Substitutions in a minibinder against a PASTA domain-containing protein

The starting design was a helical minibinder of 65 residues, modelled against a PASTA domain-containing protein from Candidatus Pelagibacter sp., possibly a single domain of it. No binder was made or assayed, and all structures and binding effects were computed.

Target: MSVYEGMAMWASITTPNTRFEPKYTINLVVDDETASQLKSEGYNVKDMEEGPTITIKRNVSGPNEMIRKAPALMDKNKNVLDCLVGNGSKVRVQAKPWKMNKNGQAFQGLELQAVQVIDLVQYSGGDGDEFDVLDNESEVDEL

Starting design: SEREVQFYMRRYGMSRGEAERFSRLMNMLKRLPEDSSLYKRIMRMVAQQFGDDYHVAEYVARALQ

The binder rested mainly on the target's strands through its third and fourth helices. Its Met43, Ala47, Tyr54, Ala57, Glu58, Val60 and Ala61 covered a surface formed by target Trp98, Met100, Lys102, Gln105 and Phe107. Nearby, binder Asp53 formed salt bridges with target Lys23 and Lys57, while binder Arg11 and His55 engaged target Glu21. Each mutant was made from, and compared with, the best design up to that point, called the working design.

Mutant 1. With Gly51Asn and Gln65His, predicted binding appeared greatly diminished. Binder Gly51, in a loop, had grazed target Trp98, Phe107 and Gln108, and the terminal Gln65 had grazed target Asn103. The mutant could not be placed on the target with confidence. A side chain at 51 may have crowded the loop, although the two substitutions were not separated. Neither was kept.

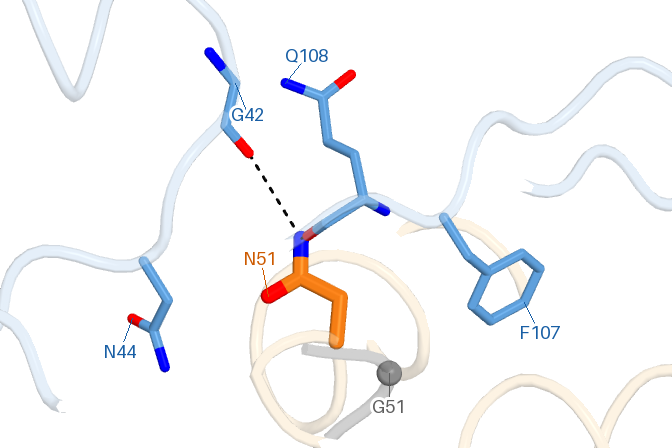
Gly51Asn near target Asn44, Phe107 and Gln108, with the old side chain gray, the new one orange and target residues blue, as in all close-ups. Each close-up shows one of several predicted models, with close polar atoms joined by dashes; the text counts only contacts that most of the models share.

Mutant 2. For His55Asp, computed binding was essentially unaffected. On the binder's fourth helix, His55 had lain against target Glu21, Asn59 and Ser61, hydrogen bonding to Glu21 and the Ser61 backbone. The shorter, acidic aspartate made only a hydrogen bond to Asn59. The histidine's contacts therefore seemed replaceable, but His55 stayed in the working design.

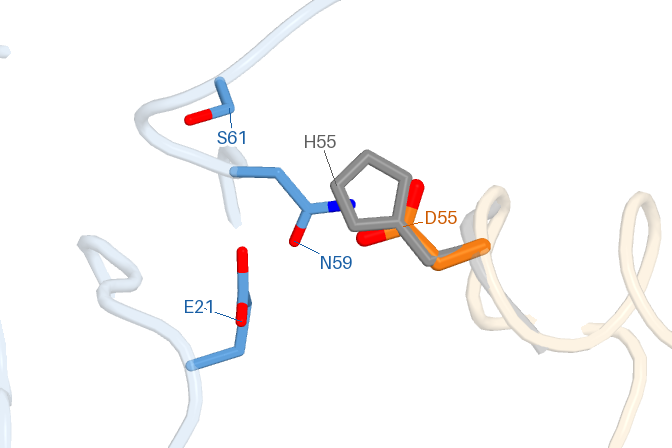
His55Asp with target Glu21, Asn59 and Ser61.

Mutant 3. The Met9Ile, Glu18Asp form was predicted to grip the target about as tightly. On the first helix, isoleucine packed against target Phe20, which methionine had only brushed. On the second, the shorter aspartate gave up a faint contact with target Lys46. Both sites appeared peripheral, and the pair was set aside.

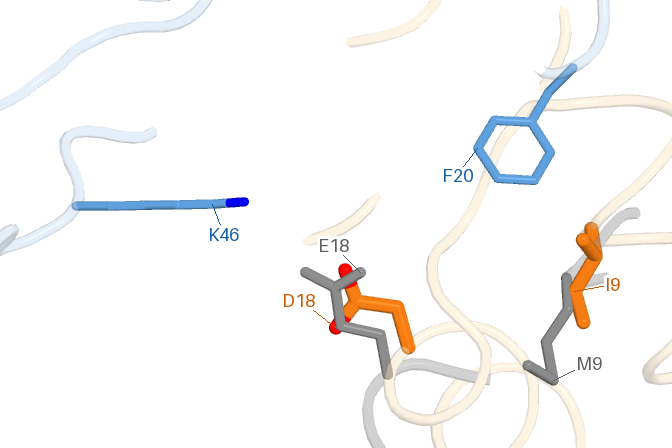
Met9Ile and Glu18Asp with target Phe20 and Lys46.

Mutant 4. The prediction for Met9Tyr was no appreciable change in binding. Tyrosine, like isoleucine, turned the light touch on target Phe20 into packing. Since neither a branched nor an aromatic side chain helped, covering this loop residue from binder position 9 seemed to be worth little. Met9 remained.

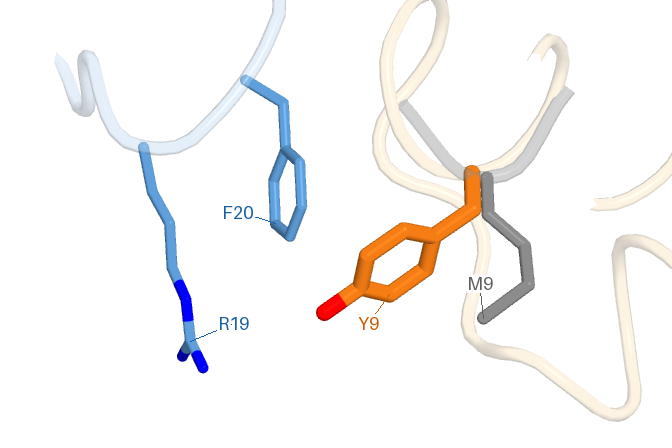
Met9Tyr with target Arg19 and Phe20.

Mutant 5. In the presence of Arg11Lys and Met43Leu, modelled binding was enhanced. Lys11 lost the arginine's salt bridge to target Glu21 and only skimmed Phe20 and Glu21. On the third helix, Leu43 kept the methionine's contact with target Gln105 and also reached Phe107. Binder Tyr39 gained a hydrogen bond to target Asn103, and binder Arg44 settled against Gln105. Nonpolar packing on the Phe107 ring was a plausible source of the gain, though neither substitution was tried alone. Both entered the working design.

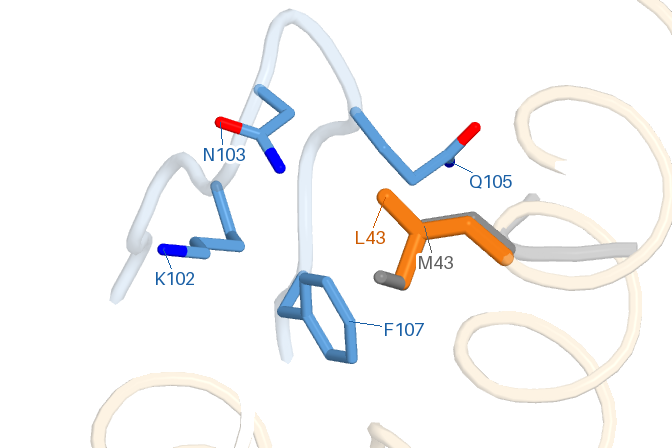
Met43Leu with target Lys102, Asn103, Gln105 and Phe107.

Mutant 6. With Lys11Glu and Tyr12His, predicted binding suffered severely. Binder Lys11 had been in light contact with target Phe20 and Glu21, and Tyr12 with target Glu21 and Lys23. No reliable binding position emerged for the mutant. Placing an acid beside Glu21 may have caused repulsion, but loss of the tyrosine could also have mattered. Both were dropped.

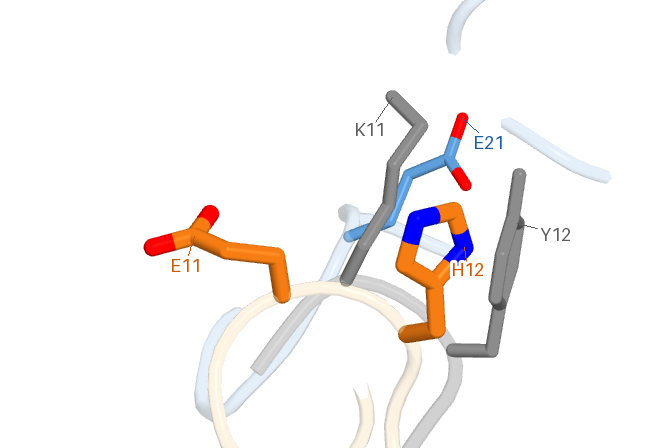
Lys11Glu and Tyr12His near target Glu21, with the mutant laid onto the earlier design's pose.

Mutant 7. The Leu43Arg, Asp53Ile form was expected to hold the target far less tightly. Binder Leu43 had packed on target Gln105 and Phe107, and the loop residue Asp53 had paired with target Lys23 and Lys57. The mutant had no dependable placement. It put a charge at a nonpolar contact and removed one that complemented the lysines, and either could have been responsible. It was discarded.

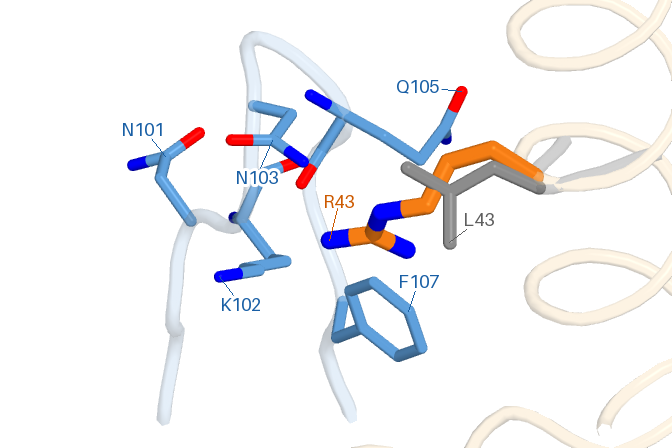
Leu43Arg near target Lys102, Gln105 and Phe107, with the mutant laid onto the earlier design's pose.

Mutant 8. The computed result for Gly51Gln was a large loss of binding. Glycine had lain close to target Trp98, Phe107 and Gln108, whereas glutamine grazed only Phe107. The binder shifted on the target, and its Asp53 no longer packed on target Lys57. Consistent with mutant 1, this loop appeared to need glycine's small size or backbone freedom. Gly51 was retained.

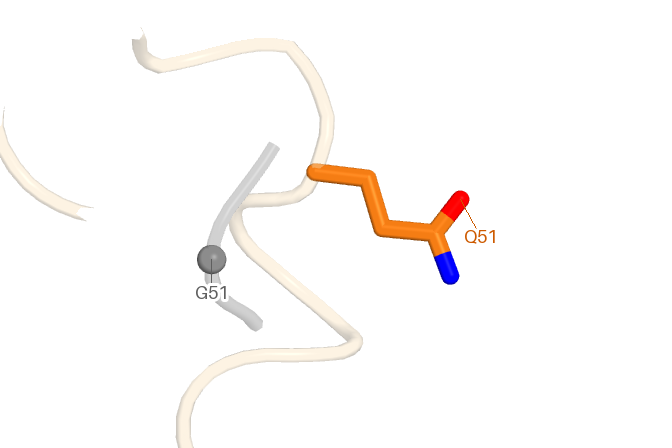
Gly51Gln, with the old binder laid onto the new pose and no target residue close enough to be drawn.

Mutant 9. With Ala61Phe, predicted binding was strengthened. In the working design, this fourth-helix alanine had scarcely reached target Met100 and Lys102. Phenylalanine packed against both, as well as Asn101 and Phe107. Binder Val46 also met Phe107, and binder Gly51 formed a backbone-to-backbone hydrogen bond with target Gln108, although the Tyr39 bond to target Asn103 was lost. The ring probably filled vacant space over a largely nonpolar surface, and it was carried forward.

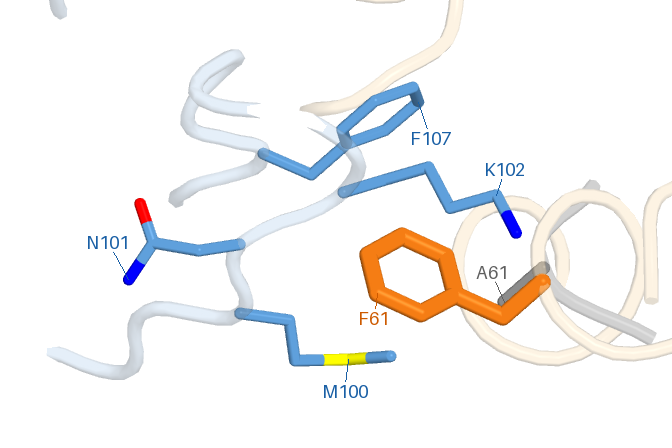
Ala61Phe with target Met100, Asn101, Lys102 and Phe107.

Mutant 10. For Tyr54Arg and Ala57Ser, modelled binding improved. Both lay on the fourth helix. Arg54 kept the tyrosine's contact with target Trp98, lost that with Met100 and approached the like-charged target Arg68. Ser57, like alanine, sat against Trp98 and Phe107. Binder Asp52, Glu58 and Leu64 gained packing on target Asn44, Met100 and Lys102, respectively. The contacts at the substituted sites did not explain the gain, which may have reflected a slight reseating of the helix. Both substitutions were adopted.

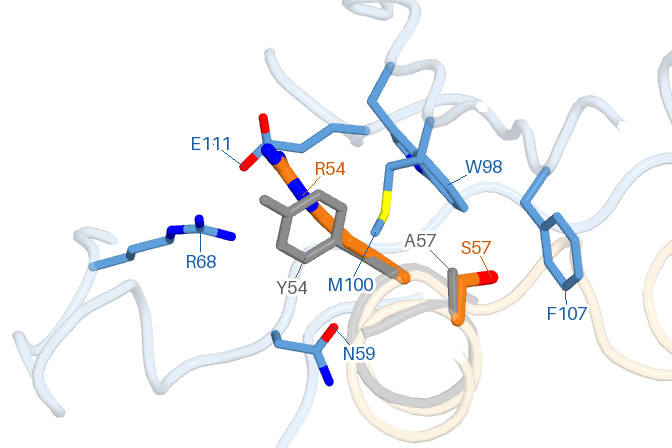
Tyr54Arg and Ala57Ser with target Arg68, Trp98, Met100 and Phe107.

Mutant 11. The Val46Leu, Leu64Gln form was predicted to grip the target less tightly. On the third helix, Leu46 packed on target Phe107 as valine had. Near the end of the fourth, Gln64 retained only a trace of the leucine's packing on target Lys102. Leucine may have better suited the lysine's hydrocarbon stem, although a cost from the larger residue at 46 was not excluded. Neither was kept.

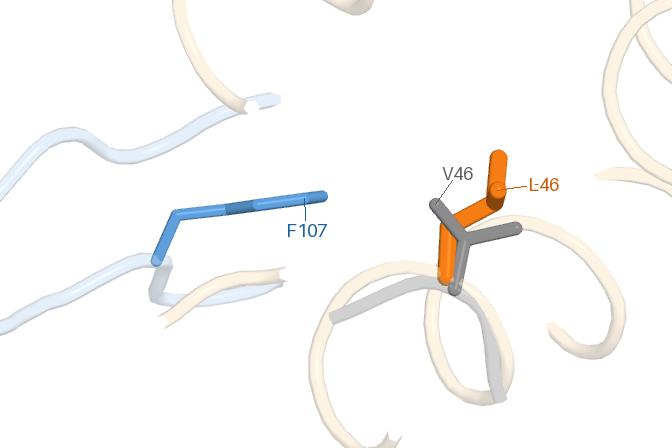
Val46Leu with target Phe107.

Mutant 12. The prediction for Ser57Leu and Leu64Val was a large loss of binding. Binder Leu57 contacted target Trp98 and Met100 instead of Trp98 and Phe107, and Val64 hardly reached target Lys102. Binder Leu43 and Arg44 left target Gln105, and Val46 left Phe107. New contacts from binder Glu34 and Tyr39 to target Asn103, and from Lys40 to Gln105, did not compensate. Bulk at 57 may have disturbed the seating of the helices, with the shorter residue at 64 perhaps contributing. The working design stood.

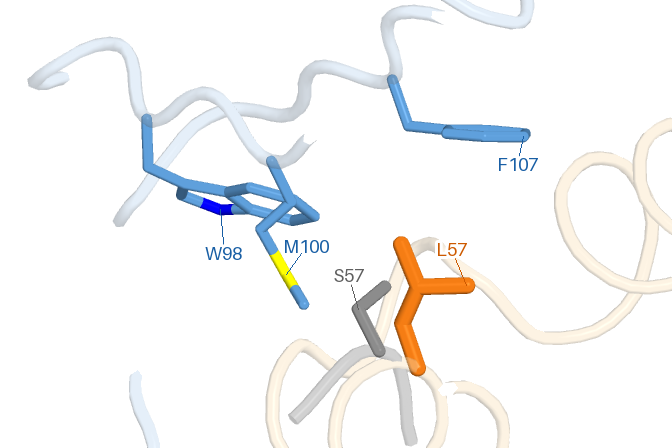
Ser57Leu with target Trp98, Met100 and Phe107.

Mutant 13. In the presence of Gly13Phe and Asp53Ser, computed binding was sharply diminished. Binder Phe13 packed on target Phe20, which the loop glycine had only brushed. Ser53 lost the aspartate's salt bridge and packing with target Lys57, merely grazing it and Trp98. Binder His55 stopped packing on target Glu21, and Arg54 moved away from target Arg68. Together with mutant 7, this suggested a need for the acid at 53, although replacing a loop glycine could itself have been costly. Both were dropped.

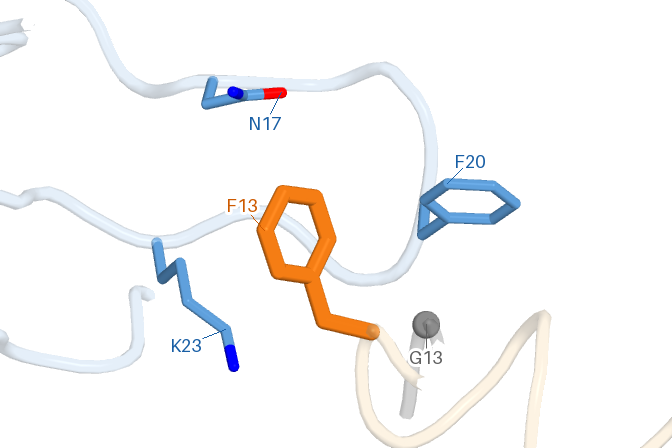
Gly13Phe with target Asn17, Phe20 and Lys23.

Mutant 14. With Ala47Thr and Leu64Phe, predicted binding suffered heavily. Binder Thr47 lay against target Gln105 and Phe107, as alanine had, while Phe64 exchanged the leucine's packing on target Lys102 for a backbone hydrogen bond. Binder Leu43 gained contact with target Asn103, but Val46 lost Phe107. The branched threonine may have been too large for this close approach, or the ring may have fitted poorly at 64. The pair was set aside.

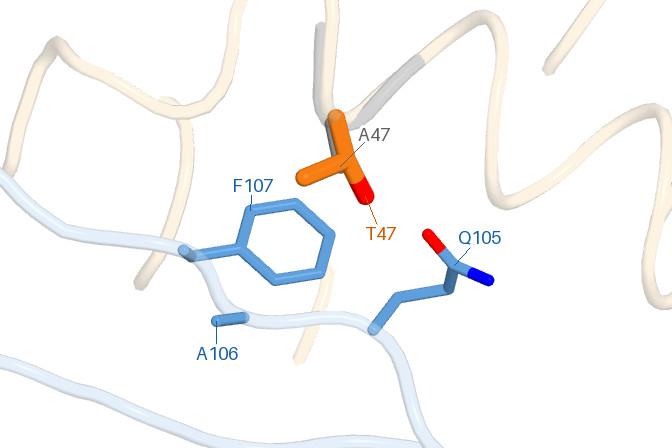
Ala47Thr with target Gln105, Ala106 and Phe107, with the old binder laid onto the new pose.

Mutant 15. The Lys11Arg, Leu43Asp form was expected to bind far more weakly. By this stage binder Lys11 packed on target Glu21 and shared a backbone hydrogen bond with it, and Leu43 covered target Lys102, Gln105 and Phe107. The mutant could not be positioned reliably. Because arginine had been accommodated at 11 in the starting design, the likelier cause was a charge at 43, echoing mutant 7. Neither was kept.

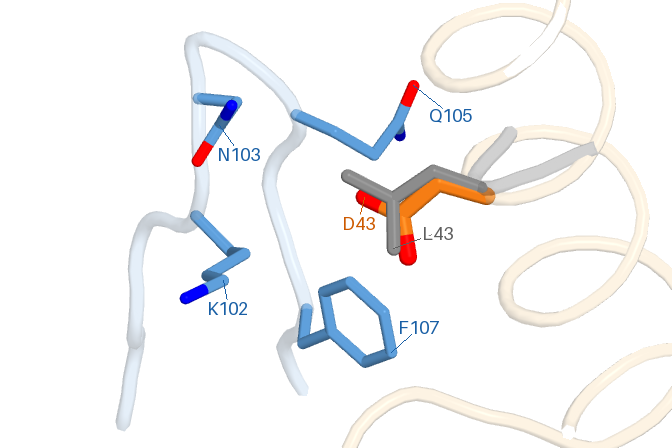
Leu43Asp near target Lys102, Gln105 and Phe107, with the mutant laid onto the earlier design's pose.

Mutant 16. The computed result for Ser23Met and Val60Ile was a gain in binding. Binder position 23, on the second helix, made no lasting target contact as either residue. On the fourth helix, Ile60 packed on target Phe107 as valine had, while binder Val46 lost contact with that ring. Isoleucine's extra carbon may have improved the fit, or methionine may have stabilized the binder, but the contacts did not settle the matter. Both were carried forward.

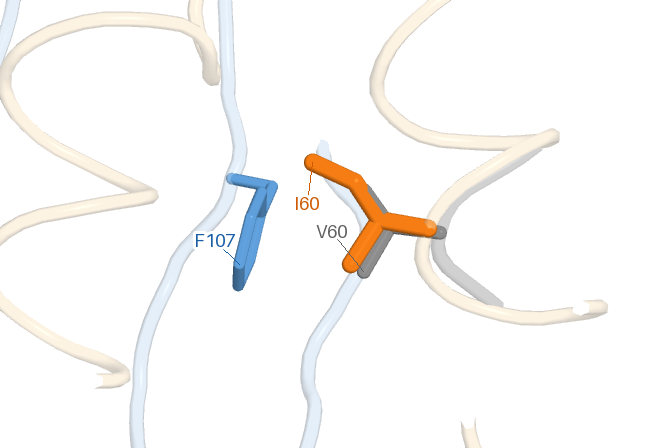
Val60Ile with target Phe107.

Mutant 16 was the best design overall. It carried Arg11Lys, Ser23Met, Met43Leu, Tyr54Arg, Ala57Ser, Val60Ile and Ala61Phe, had a confidently modelled interface and was predicted to bind far better than the starting design.

Final design: SEREVQFYMRKYGMSRGEAERFMRLMNMLKRLPEDSSLYKRILRMVAQQFGDDRHVSEYIFRALQ

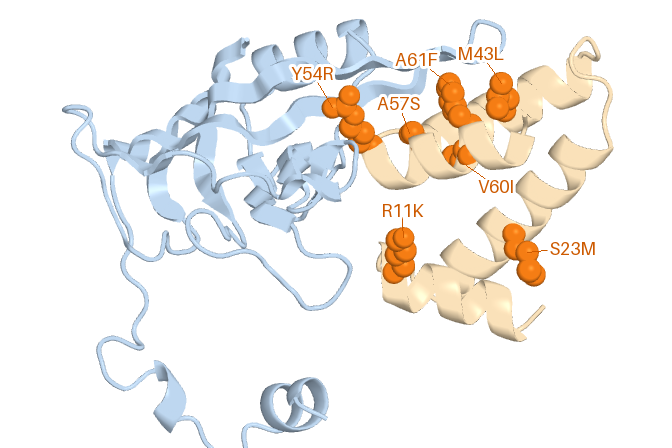
The final complex, with the target pale blue, the binder pale orange and side chains that differ from the start as orange spheres.

The predictions favored close coverage of target Phe107 and its neighbors Trp98, Met100, Lys102 and Gln105 by the binder's third and fourth helices. The clearest preferences, each isolated by a single substitution, were for phenylalanine over alanine at binder position 61 and for glycine in the loop at 51. Paired substitutions pointed less firmly to aliphatic side chains at 43 (leucine), 60 (isoleucine) and 64 (leucine), small ones at 47 and 57, and aspartate at 53 facing target Lys57. Arginine was accommodated at 54, against target Trp98.

Predicted losses accompanied a side chain at binder position 51, a charge at 43, added bulk at 47 or 57, removal of the acid at 53, replacement of Leu64, and an acid at 11 beside target Glu21. Extra packing on target Phe20 brought no predicted benefit, and binder position 55 tolerated a shorter polar residue.